# Engineering an antibody Fv against glycine cleavage system protein H

The target is glycine cleavage system protein H from Streptomycetaceae.

Target sequence: MANIPTDRRYADTGEWARWESDGSVTVGFSAPLAKAEDSRDEMLVLVLPEVGRTVRAEEEVDGWESVLRAGQYHSPVGGQVTAVNQQVSEDPGYISFDPYEVWIFKIKPSSRTDFDDLQDAAAYTAYIAEPE

Starting Fv, numbered sequentially along each chain: VH: DVQLQESGPSLVKPSQTLSLTCSVTGDSLIGYMRSWIRKFPGNRLEYMGYVSAMGHTLYNPSLKSRISITRDTSKNQYYLDLNSVTTEDTATYYCANGNVDYWGQGTLVTVSA VL: DIVLTQSPATLSVTPGNSVSLSCRASQSVYSSLHWYQQKSHESPRLLIKATTELVSGIPSRFSGSGSGTDFTLSINSVETEDFGMYFCQQSLGNLLTFGGGTKLEIK

Folding the sequences together gives this model.
């Protein structure tokens, strides 16, 4: 069972958000979002947002594709995109193996409230363990 | 069963465009990503690129401005265009599914004056 | 590009003996390393996925091991049907790459 880092918060859709000391928010994928069910199903395509784009909390940002699956990802908080991790779009397979070490984009949040509404690590751990 | 079949010319002259079609029959097992791979004389394999289910493409940098991979999903056909060929492009060309576990039979293309 | 280097280039073996084929990656590919067999006049066939996972229908005499940058395909008690080319392939990067191949031939 993978450890869920306690230095960040989690959206229901599986993105993590870490509030940085400079007031920005760093966004990435948690293991449940990034993890391939099939061992040959690493992430191959990750479409990054444009820097300068304004998004709302829970807004769909763009998509990802693995060899066998496709999906979307969302912004956990509202704000303006300030940076993207171009290197991860070139080698997105690292997300599938090191999701908590690989960031996707950074955002200047419009308010703290969006971040405070996210799940902490304990709540997210319980959330992903629920049977369906 | 899914079957992949390459078709196109077996002989192309230098400086021309090599154009191949991959026809897919049967039910797709998983996804619609399609890859092109070629095998040179001497048994070296080169991954050429893919078109994804959502229409994204990735091309091997060694081929970058010369290659185009397109598709017609309504016909289950995938296309390879390789521009400005030389004799060094002589190879057997394969199409494959996205995880490269199902390969076509391959088609030998010779580039010769 | 993630470069895969296979060794040896050619391996001669008497049927019944066991062999190991090596694949080395230029950077860690974690477990995203796969093995293919290609016999004369045939398309490549997947044998092992994700370093160790035997594909359904592949004989149990085939096995894979390794991690990170160093990987091995083992064939226990080689049979005459096993002769041909063997390639490793990685899927960590968005550009998939193959090794140069090992030719397994009768001694």
């Amino acid at each position: 069972m993978a450890n869920i880092p306690t230095d960040r918060r989690y959206a229901d859709t599986g993105e993590w958000a870490r509030w940085e000391s400079d007031g920005s928010v760093t966004v990435g994928f948690s293991a449940p979002l990034a993890k391939a069910e099939d061992s040959r199903d690493e992430m191959l395509v990750l479409v990054l947002p444009e820097v300068g784009r304004t998004v709302r909390a829970e807004e769909e940002v763009d998509g990802w594709e693995s060899v066998l699956r496709a999906g979307q990802y969302h912004s956990p908080v509202g704000g303006q995109v300030t940076a993207v991790n171009q290197q991860v779009s070139e080698d997105p397979g690292y997300i599938s193996f090191d999701p908590y070490e690989v960031w996707i984009f950074k955002i200047k949040p419009s308010s703290r409230t969006d971040f405070d509404d996210l799940q902490d690590a304990a709540a997210y751990t319980a959330y992903i363990a629920e049977p369906e | 069963d899914v079957q992949l079949q390459e078709s196109g010319p077996s002989l192309v002259k230098p400086s021309q465009t090599l154009s191949l079609t991959c026809s897919v029959t049967g039910d797709s097992l998983i996804g619609y990503m399609r890859s092109w791979i070629r095998k040179f004389p001497g048994n070296r394999l080169e991954y050429m690129g893919y078109v994804s289910a959502m229409g994204h493409t990735l091309y091997n940098p060694s081929l970058k401005s010369r290659i185009s991979i397109t598709r017609d999903t309504s016909k289950n056909q995938y296309y390879l265009d390789l521009n400005s060929v030389t004799t060094e492009d002589t190879a057997t060309y394969y199409c494959a599914n996205g995880n490269v576990d199902y390969w076509g039979q391959g088609t030998l293309v010779t580039v010769s004056a | 590009d993630i470069v895969l280097t296979q060794s040896p280039a050619t391996l001669s073996v008497t049927p019944g003996n066991s062999v190991s084929l090596s694949c080395r990656a230029s950077q860690s590919v974690y477990s995203s390393l796969h093995w293919y067999q290609q016999k004369s006049h045939e398309s490549p066939r997947l044998l092992i996925k994700a370093t160790t996972e035997l594909v359904s229908g592949i004989p149990s005499r085939f096995s894979g091991s390794g991690s990170g940058t160093d990987f091995t395909l083992s064939i226990n008690s080689v049979e005459t049907e096993d002769f041909g080319m063997y390639f490793c392939q990685q899927s960590l990067g968005n550009l998939l790459t193959f090794g140069g191949g090992t030719k397994l031939e009768i001694k």

Every structure and binding change described here is a computed prediction, not an experimental observation.

## The CDR3 loops and CDR-H2

The first mutant carries D to Q at VH position 101, S to M at VL position 91 and N to W at VL position 94. Predicted binding is greatly reduced. VL S91 hydrogen bonds to target E42, whereas methionine rests against target V67 instead. Tryptophan gives up the bond from VL N94 to the backbone of target E90, and VL Q89 loses its bond to target R40, which VH 101 only grazes in either form. Trading polar partners for hydrophobic bulk probably explains the loss. The starting design remains the parent.

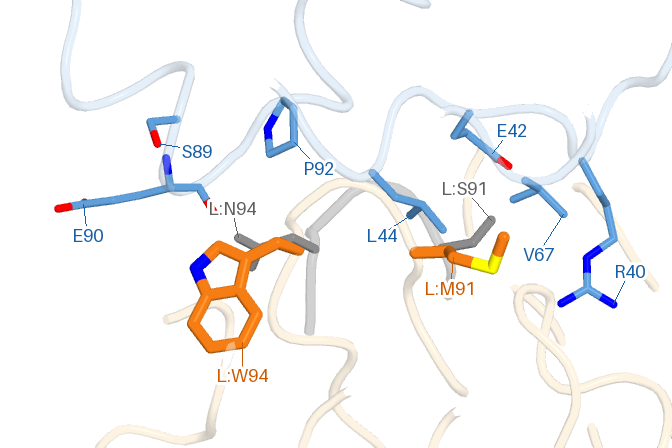
VL N94W and S91M near target E42, V67 and E90, with old side chains gray, new ones orange and target residues blue. The close-ups each come from a single predicted structure, whose polar contacts are dashed; the text follows the consensus of the predictions, so the two can differ.

The next replacements are I to T at VH position 30, M to E at VH position 54 and G to S at VL position 93. Computed binding goes down sharply, and the complex cannot be modelled reliably. Of the original residues, only VH M54 makes substantial contact, lying against target E65 and bonding to it through the backbone. A glutamate there may repel that carboxylate.

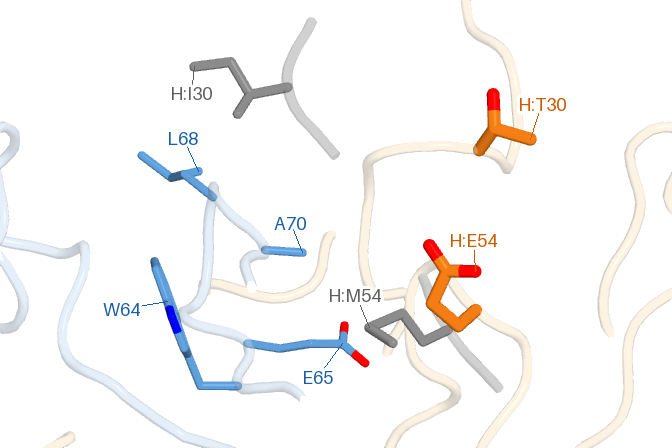
VH M54E and I30T, overlaid on the parent's pose, near target W64, E65, L68 and A70.

Combining S to K at VH position 52 with N to D at VL position 94 strongly reduces predicted binding and leaves the docking uncertain. In the parent, VH S52 hydrogen bonds to target E65, and VL N94 to the backbone of target E90. Lysine may be too long despite its complementary charge, and aspartate lacks asparagine's hydrogen bond donor.

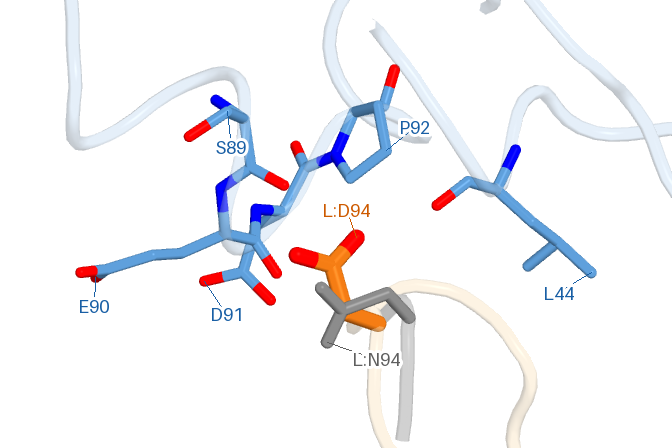
VL N94D, superimposed on the parent's pose, beside target L44, E90 and D91.

With Y to D at position 50, N to G at position 99 and V to M at position 100, all in VH, computed binding falls steeply. No dependable structure emerges. The parent sets VH Y50 against target V45 and VH N99 against target V67 and L68, while VH V100 is marginal. Aspartate and glycine would plausibly cover these hydrophobic residues poorly.

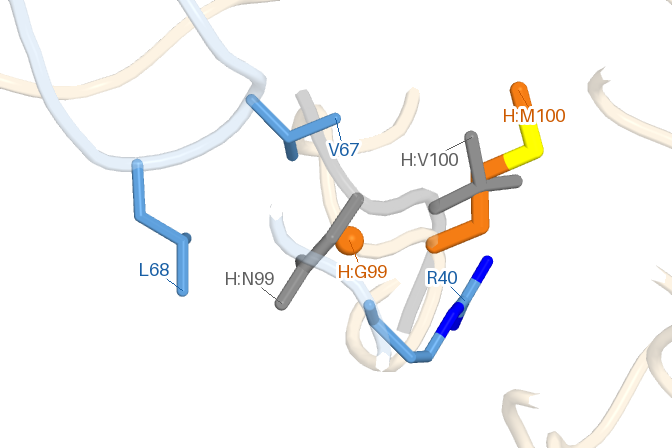
VH N99G and V100M, placed on the parent's pose, with target R40, V67 and L68.

Another VH mutant has I to L at position 30, M to K at position 54 and D to V at position 101. Predicted binding is much reduced, with no trustworthy placement on the target. Lysine might be expected to suit target E65, yet mutants with either charge at VH 54 have now fared badly. Methionine's neutral packing may matter, although the accompanying replacements prevent a firm conclusion.

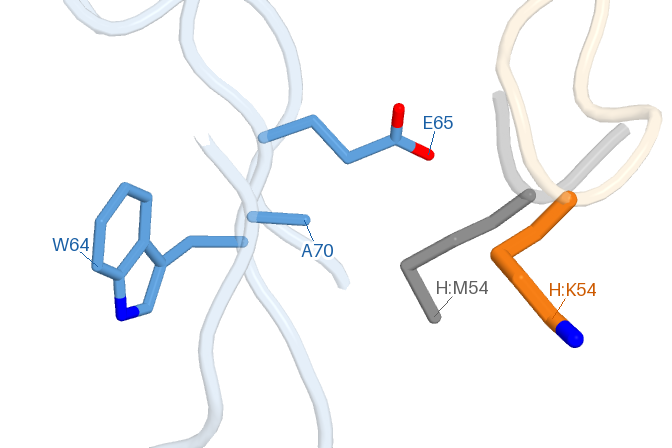
VH M54K, overlaid on the parent's pose, next to target W64, E65 and A70.

## The VH loops around target L44, V67 and L68

Changing M to S at VH position 33, D to I at VH position 101 and S to R at VL position 31 sends computed binding far down. The mutant's orientation is unresolved, so the clues come from the parent. VH M33 lies against target L44, which serine is probably too short and polar to cover. The other two positions only brush the target.

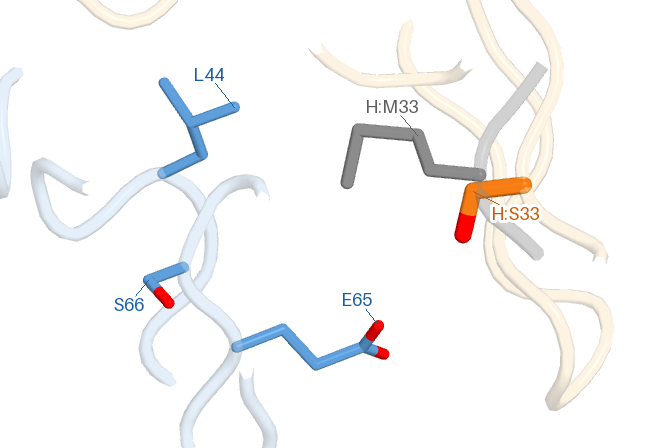
VH M33S, superimposed on the parent's pose, near target L44, E65 and S66.

The next mutant pairs A to I at VH position 53 with S to T at VL position 31. Predicted binding is improved. VH I53 keeps alanine's backbone hydrogen bond to target E65 and extends onto target L68 and R69, while VL 31 still only skims target F97. The added hydrophobic surface seems the likelier cause, outweighing the lost contact of VH Y50 with target V45 and a lost backbone bond between VL L92 and target G93. This mutant becomes the parent.

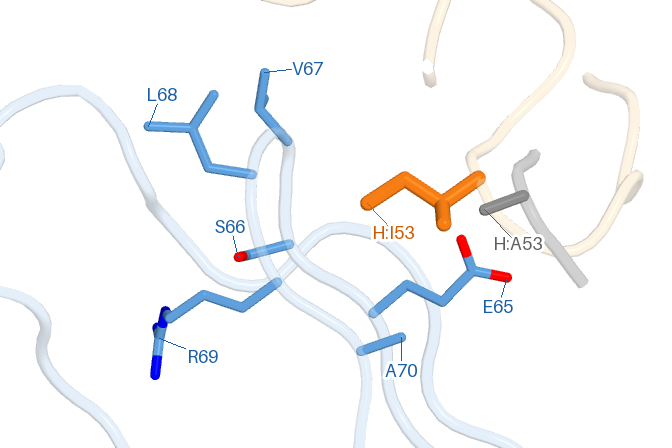
VH A53I alongside target E65 through A70.

Replacing Y with I at VH position 32, G with S at VL position 93 and L with W at VL position 96 makes computed binding go up. Neither VH Y32 nor VL L96 has a stable contact, but VH I32 reaches target L68 and VL W96 reaches target V67. VL 93 stays at the fringe of target D91. Elsewhere, VL N94 gains hydrogen bonds to target D91 and the backbone of target L44, and VL K49 recovers its salt bridge with target D38. Fuller burial of the hydrophobic pair is a reasonable explanation, though no replacement is tested alone. All three pass into the new parent.

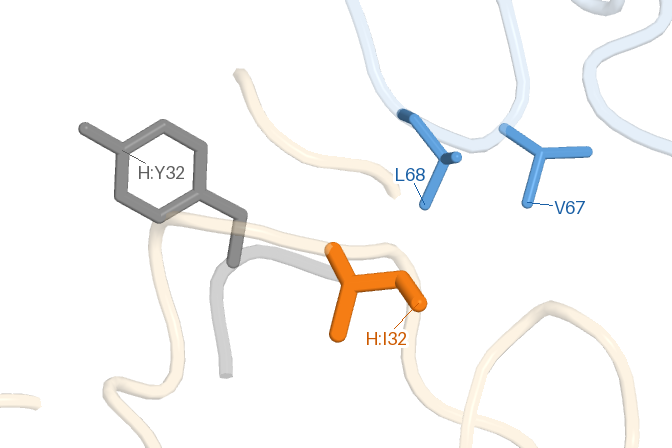
VH Y32I with target V67 and L68.

## Target F97, R40 and E65

Two VL replacements follow, S to V at position 32 and L to H at position 92. They greatly reduce predicted binding, and no reliable complex is obtained. In the parent, VL S32 hydrogen bonds to target E42 and touches target F97, while VL L92 covers target G93, Y94 and F97. Branched valine may crowd the site, and the more polar histidine may suit this aromatic patch less well than leucine.

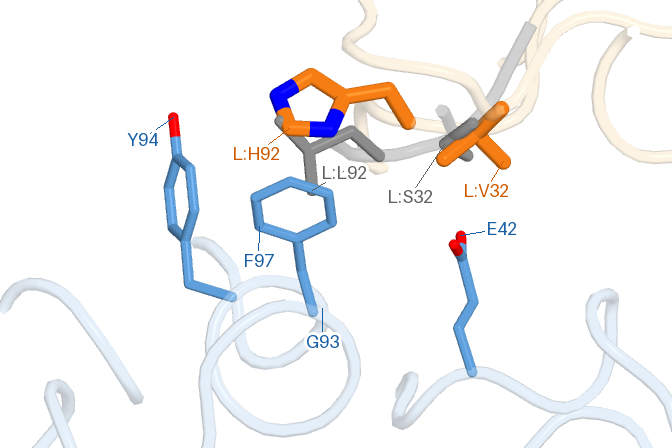
VL L92H and S32V near target E42, G93, Y94 and F97.

For N to Y at VH position 99 with E to R at VL position 53, computed binding drops a long way. Tyrosine adds contact with target V67 and L68 and a hydrogen bond to target D41, but the backbone bond from VH 99 to target R40 disappears. VL 53 still bonds to target S39, yet VL K49 loses its salt bridge with target D38, and VL N94 its bond to target D91. These losses, and perhaps extra positive charge near target R40, appear to outweigh the new contacts.

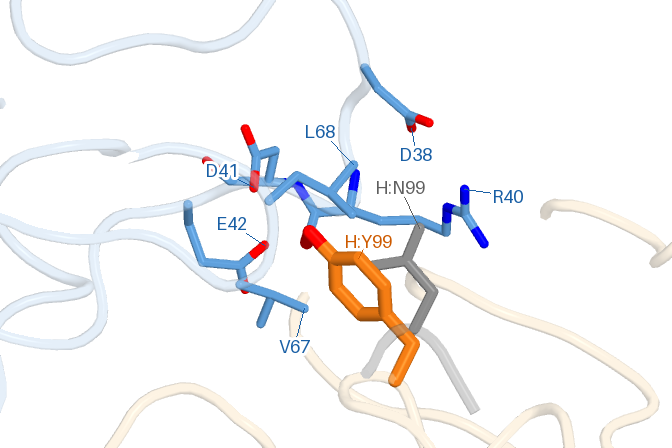
VH N99Y among target R40, D41, V67 and L68.

A mutant with I to P at position 53, H to R at position 56 and V to L at position 100, all in VH, shows reduced predicted binding. Proline has no amide hydrogen to donate, and VH 53 loses its backbone bond to target E65 along with its hold on target L68 and R69. VH R56 stays against target V45 but lacks histidine's bond to target E65, and VH 100 remains peripheral. VH I32 also leaves target L68. A loosened CDR-H2 is the probable cause.

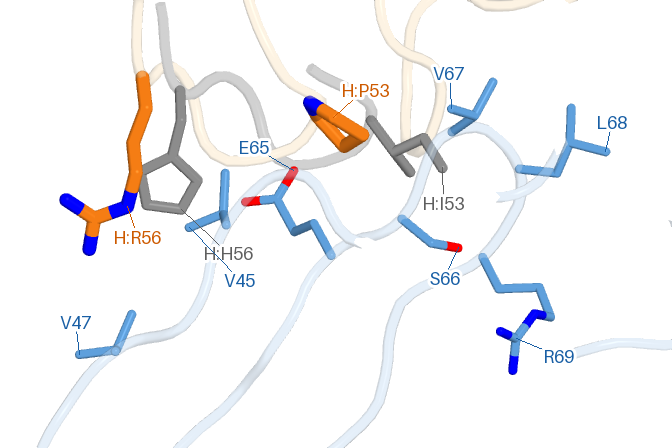
VH I53P and H56R near target V45, E65, L68 and R69.

Next come M to Y at VH position 54, H to K at VL position 34 and L to V at VL position 92. Computed binding goes down heavily. VH Y54 still lies on target E65 and A70, but the backbone bonds from VH 53 and 54 to target E65 both vanish. Target R40 loses its contacts with VL 34 and VH N99, and the shorter VL V92 no longer reaches target G93. Small gains elsewhere apparently cannot offset the disruption around two charged target residues.

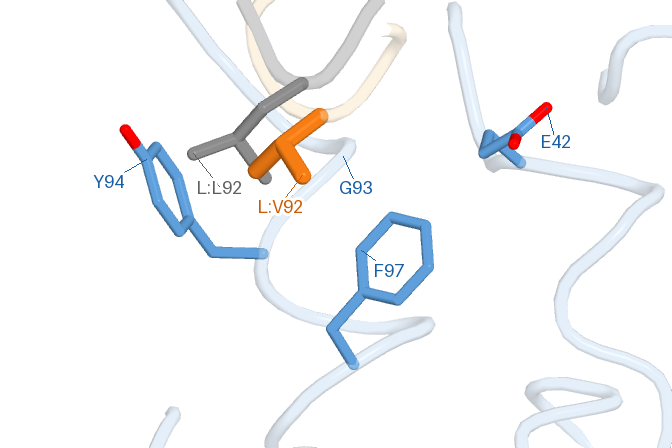
VL L92V beside target G93, Y94 and F97.

## The CDR1 loops and their neighbours

Introducing G to E at VH position 31, M to F at VH position 33 and Y to N at VL position 30 severely reduces predicted binding. VH F33 touches more than methionine does, adding target V45, E65 and S66 to L44 and V67, while VH E31 finds no lasting partner. VL Y30 spans target Y94, F97 and D98 and hydrogen bonds to the last, but asparagine retains only F97. Losing that aromatic cover may be decisive, although phenylalanine could also be crowding its site.

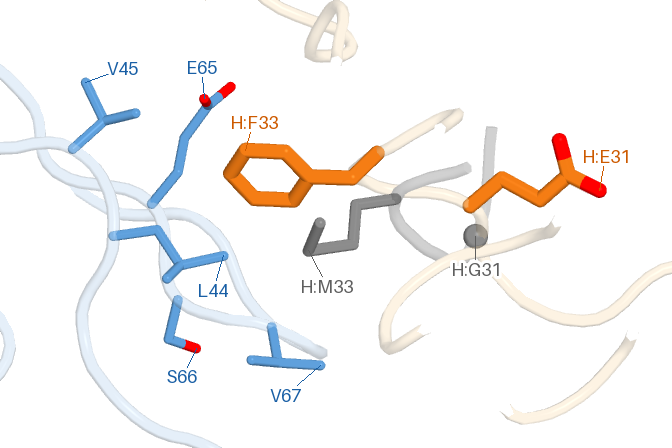
VH M33F and G31E with target L44, V45, E65, S66 and V67.

With G to M at VH position 31 and S to T at VH position 52, predicted binding is essentially unchanged. Threonine conserves the hydroxyl group and the hydrogen bond to target E65, and methionine, like glycine, scarcely meets target L68. VH Y50 gains contact with target L44, perhaps balancing the packing that VH I32 loses on target L68 and VH N99 on target R40. The parent is retained.

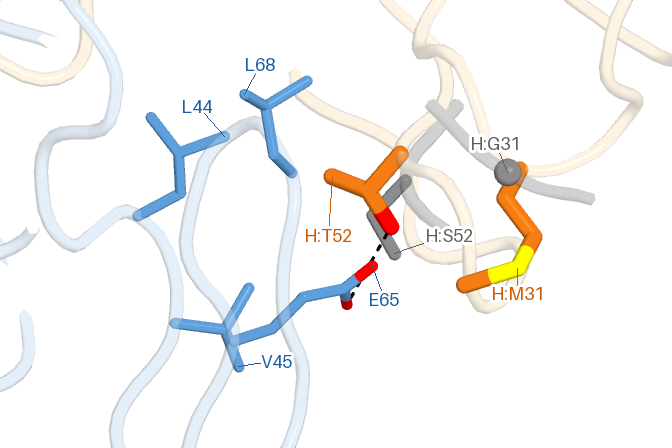
VH S52T and G31M near target L44, V45, E65 and L68.

A VL mutant combines S to K at position 32, A to S at position 50 and L to P at position 92. Computed binding goes far down. VL K32 forms a salt bridge with target E42, and both it and VL S50 hydrogen bond to target S39. However, proline gives up leucine's contact with target Y94 and F97, and the bonds from VL Q27 to target Y94 and VL Y30 to target D98 break. New polar contacts seem a poor exchange for the aromatic patch.

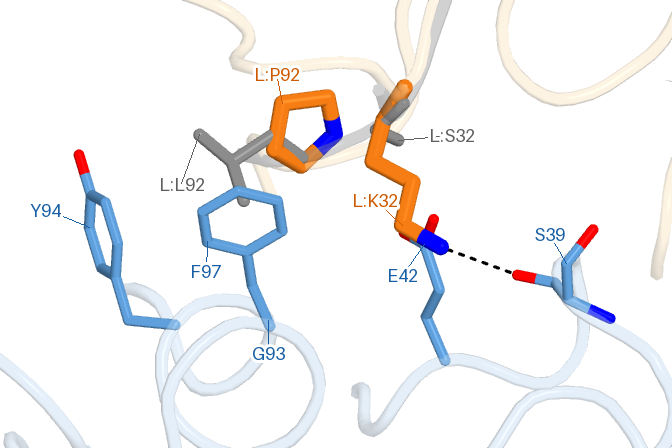
VL L92P and S32K with target S39, E42, Y94 and F97.

Another mutant brings together N to L at VH position 99, V to L at VH position 100 and S to A at VL position 32. Predicted binding is improved. Unlike the earlier tyrosine, VH L99 reaches target V67 while keeping the backbone bond to target R40, which VH L100 only grazes. VL A32 stays against target F97 but cannot bond to target E42, and VL L92 slips off target G93. VH M33 gains a backbone bond with target V67, and VH Y50 meets target L44. A closer fit around target V67 plausibly explains the gain, and all three replacements are kept.

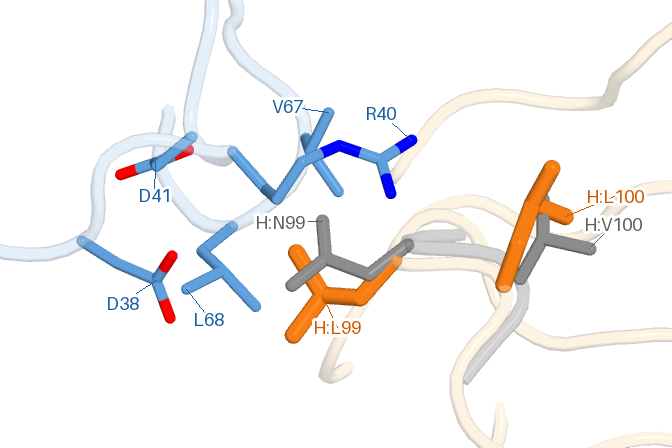
VH N99L and V100L near target R40, V67 and L68.

## The interface as a whole

This mutant is the best design, with predicted binding greatly improved over the start and a confidently modelled interface. It carries VH I32, I53, L99 and L100, and VL T31, A32, S93 and W96.

Final Fv: VH: DVQLQESGPSLVKPSQTLSLTCSVTGDSLIGIMRSWIRKFPGNRLEYMGYVSIMGHTLYNPSLKSRISITRDTSKNQYYLDLNSVTTEDTATYYCANGLLDYWGQGTLVTVSA VL: DIVLTQSPATLSVTPGNSVSLSCRASQSVYTALHWYQQKSHESPRLLIKATTELVSGIPSRFSGSGSGTDFTLSINSVETEDFGMYFCQQSLSNLWTFGGGTKLEIK

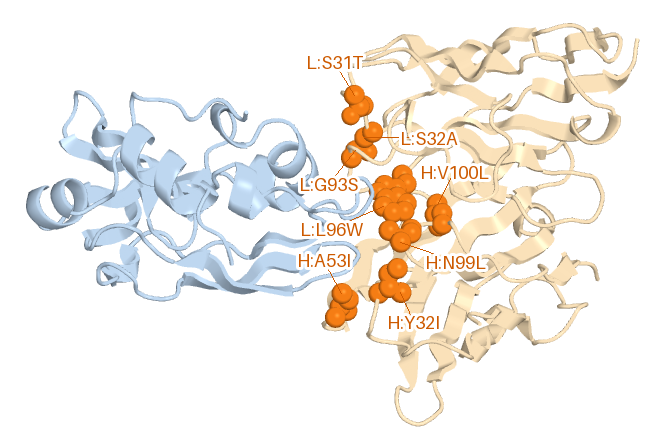
The final complex, with the target pale blue, the binder pale orange and side chains that differ from the start as orange spheres.

The predictions favor aliphatic side chains around target L44, V67 and L68: isoleucine at VH 32 and 53, methionine at VH 33 and leucine at VH 99. On target Y94 and F97, they favor tyrosine at VL 30, leucine at VL 92 and a small residue at VL 32.

They also favor keeping the polar anchors. Target E65 takes hydrogen bonds from a small hydroxyl residue at VH 52 and the backbone of VH I53 and M54. Target R40 is held by VL H34, Y36 and K49 and the backbone of VH 99. VL K49, E53, S91 and N94 supply polar partners for target D38, S39, E42 and the E90 backbone, respectively.

The computed results argue against proline at VH 53 or VL 92, a charge at VH 54, and bulky replacements that add contacts at the expense of these anchors. Because every mutant combines several replacements, each single-position preference remains an inference.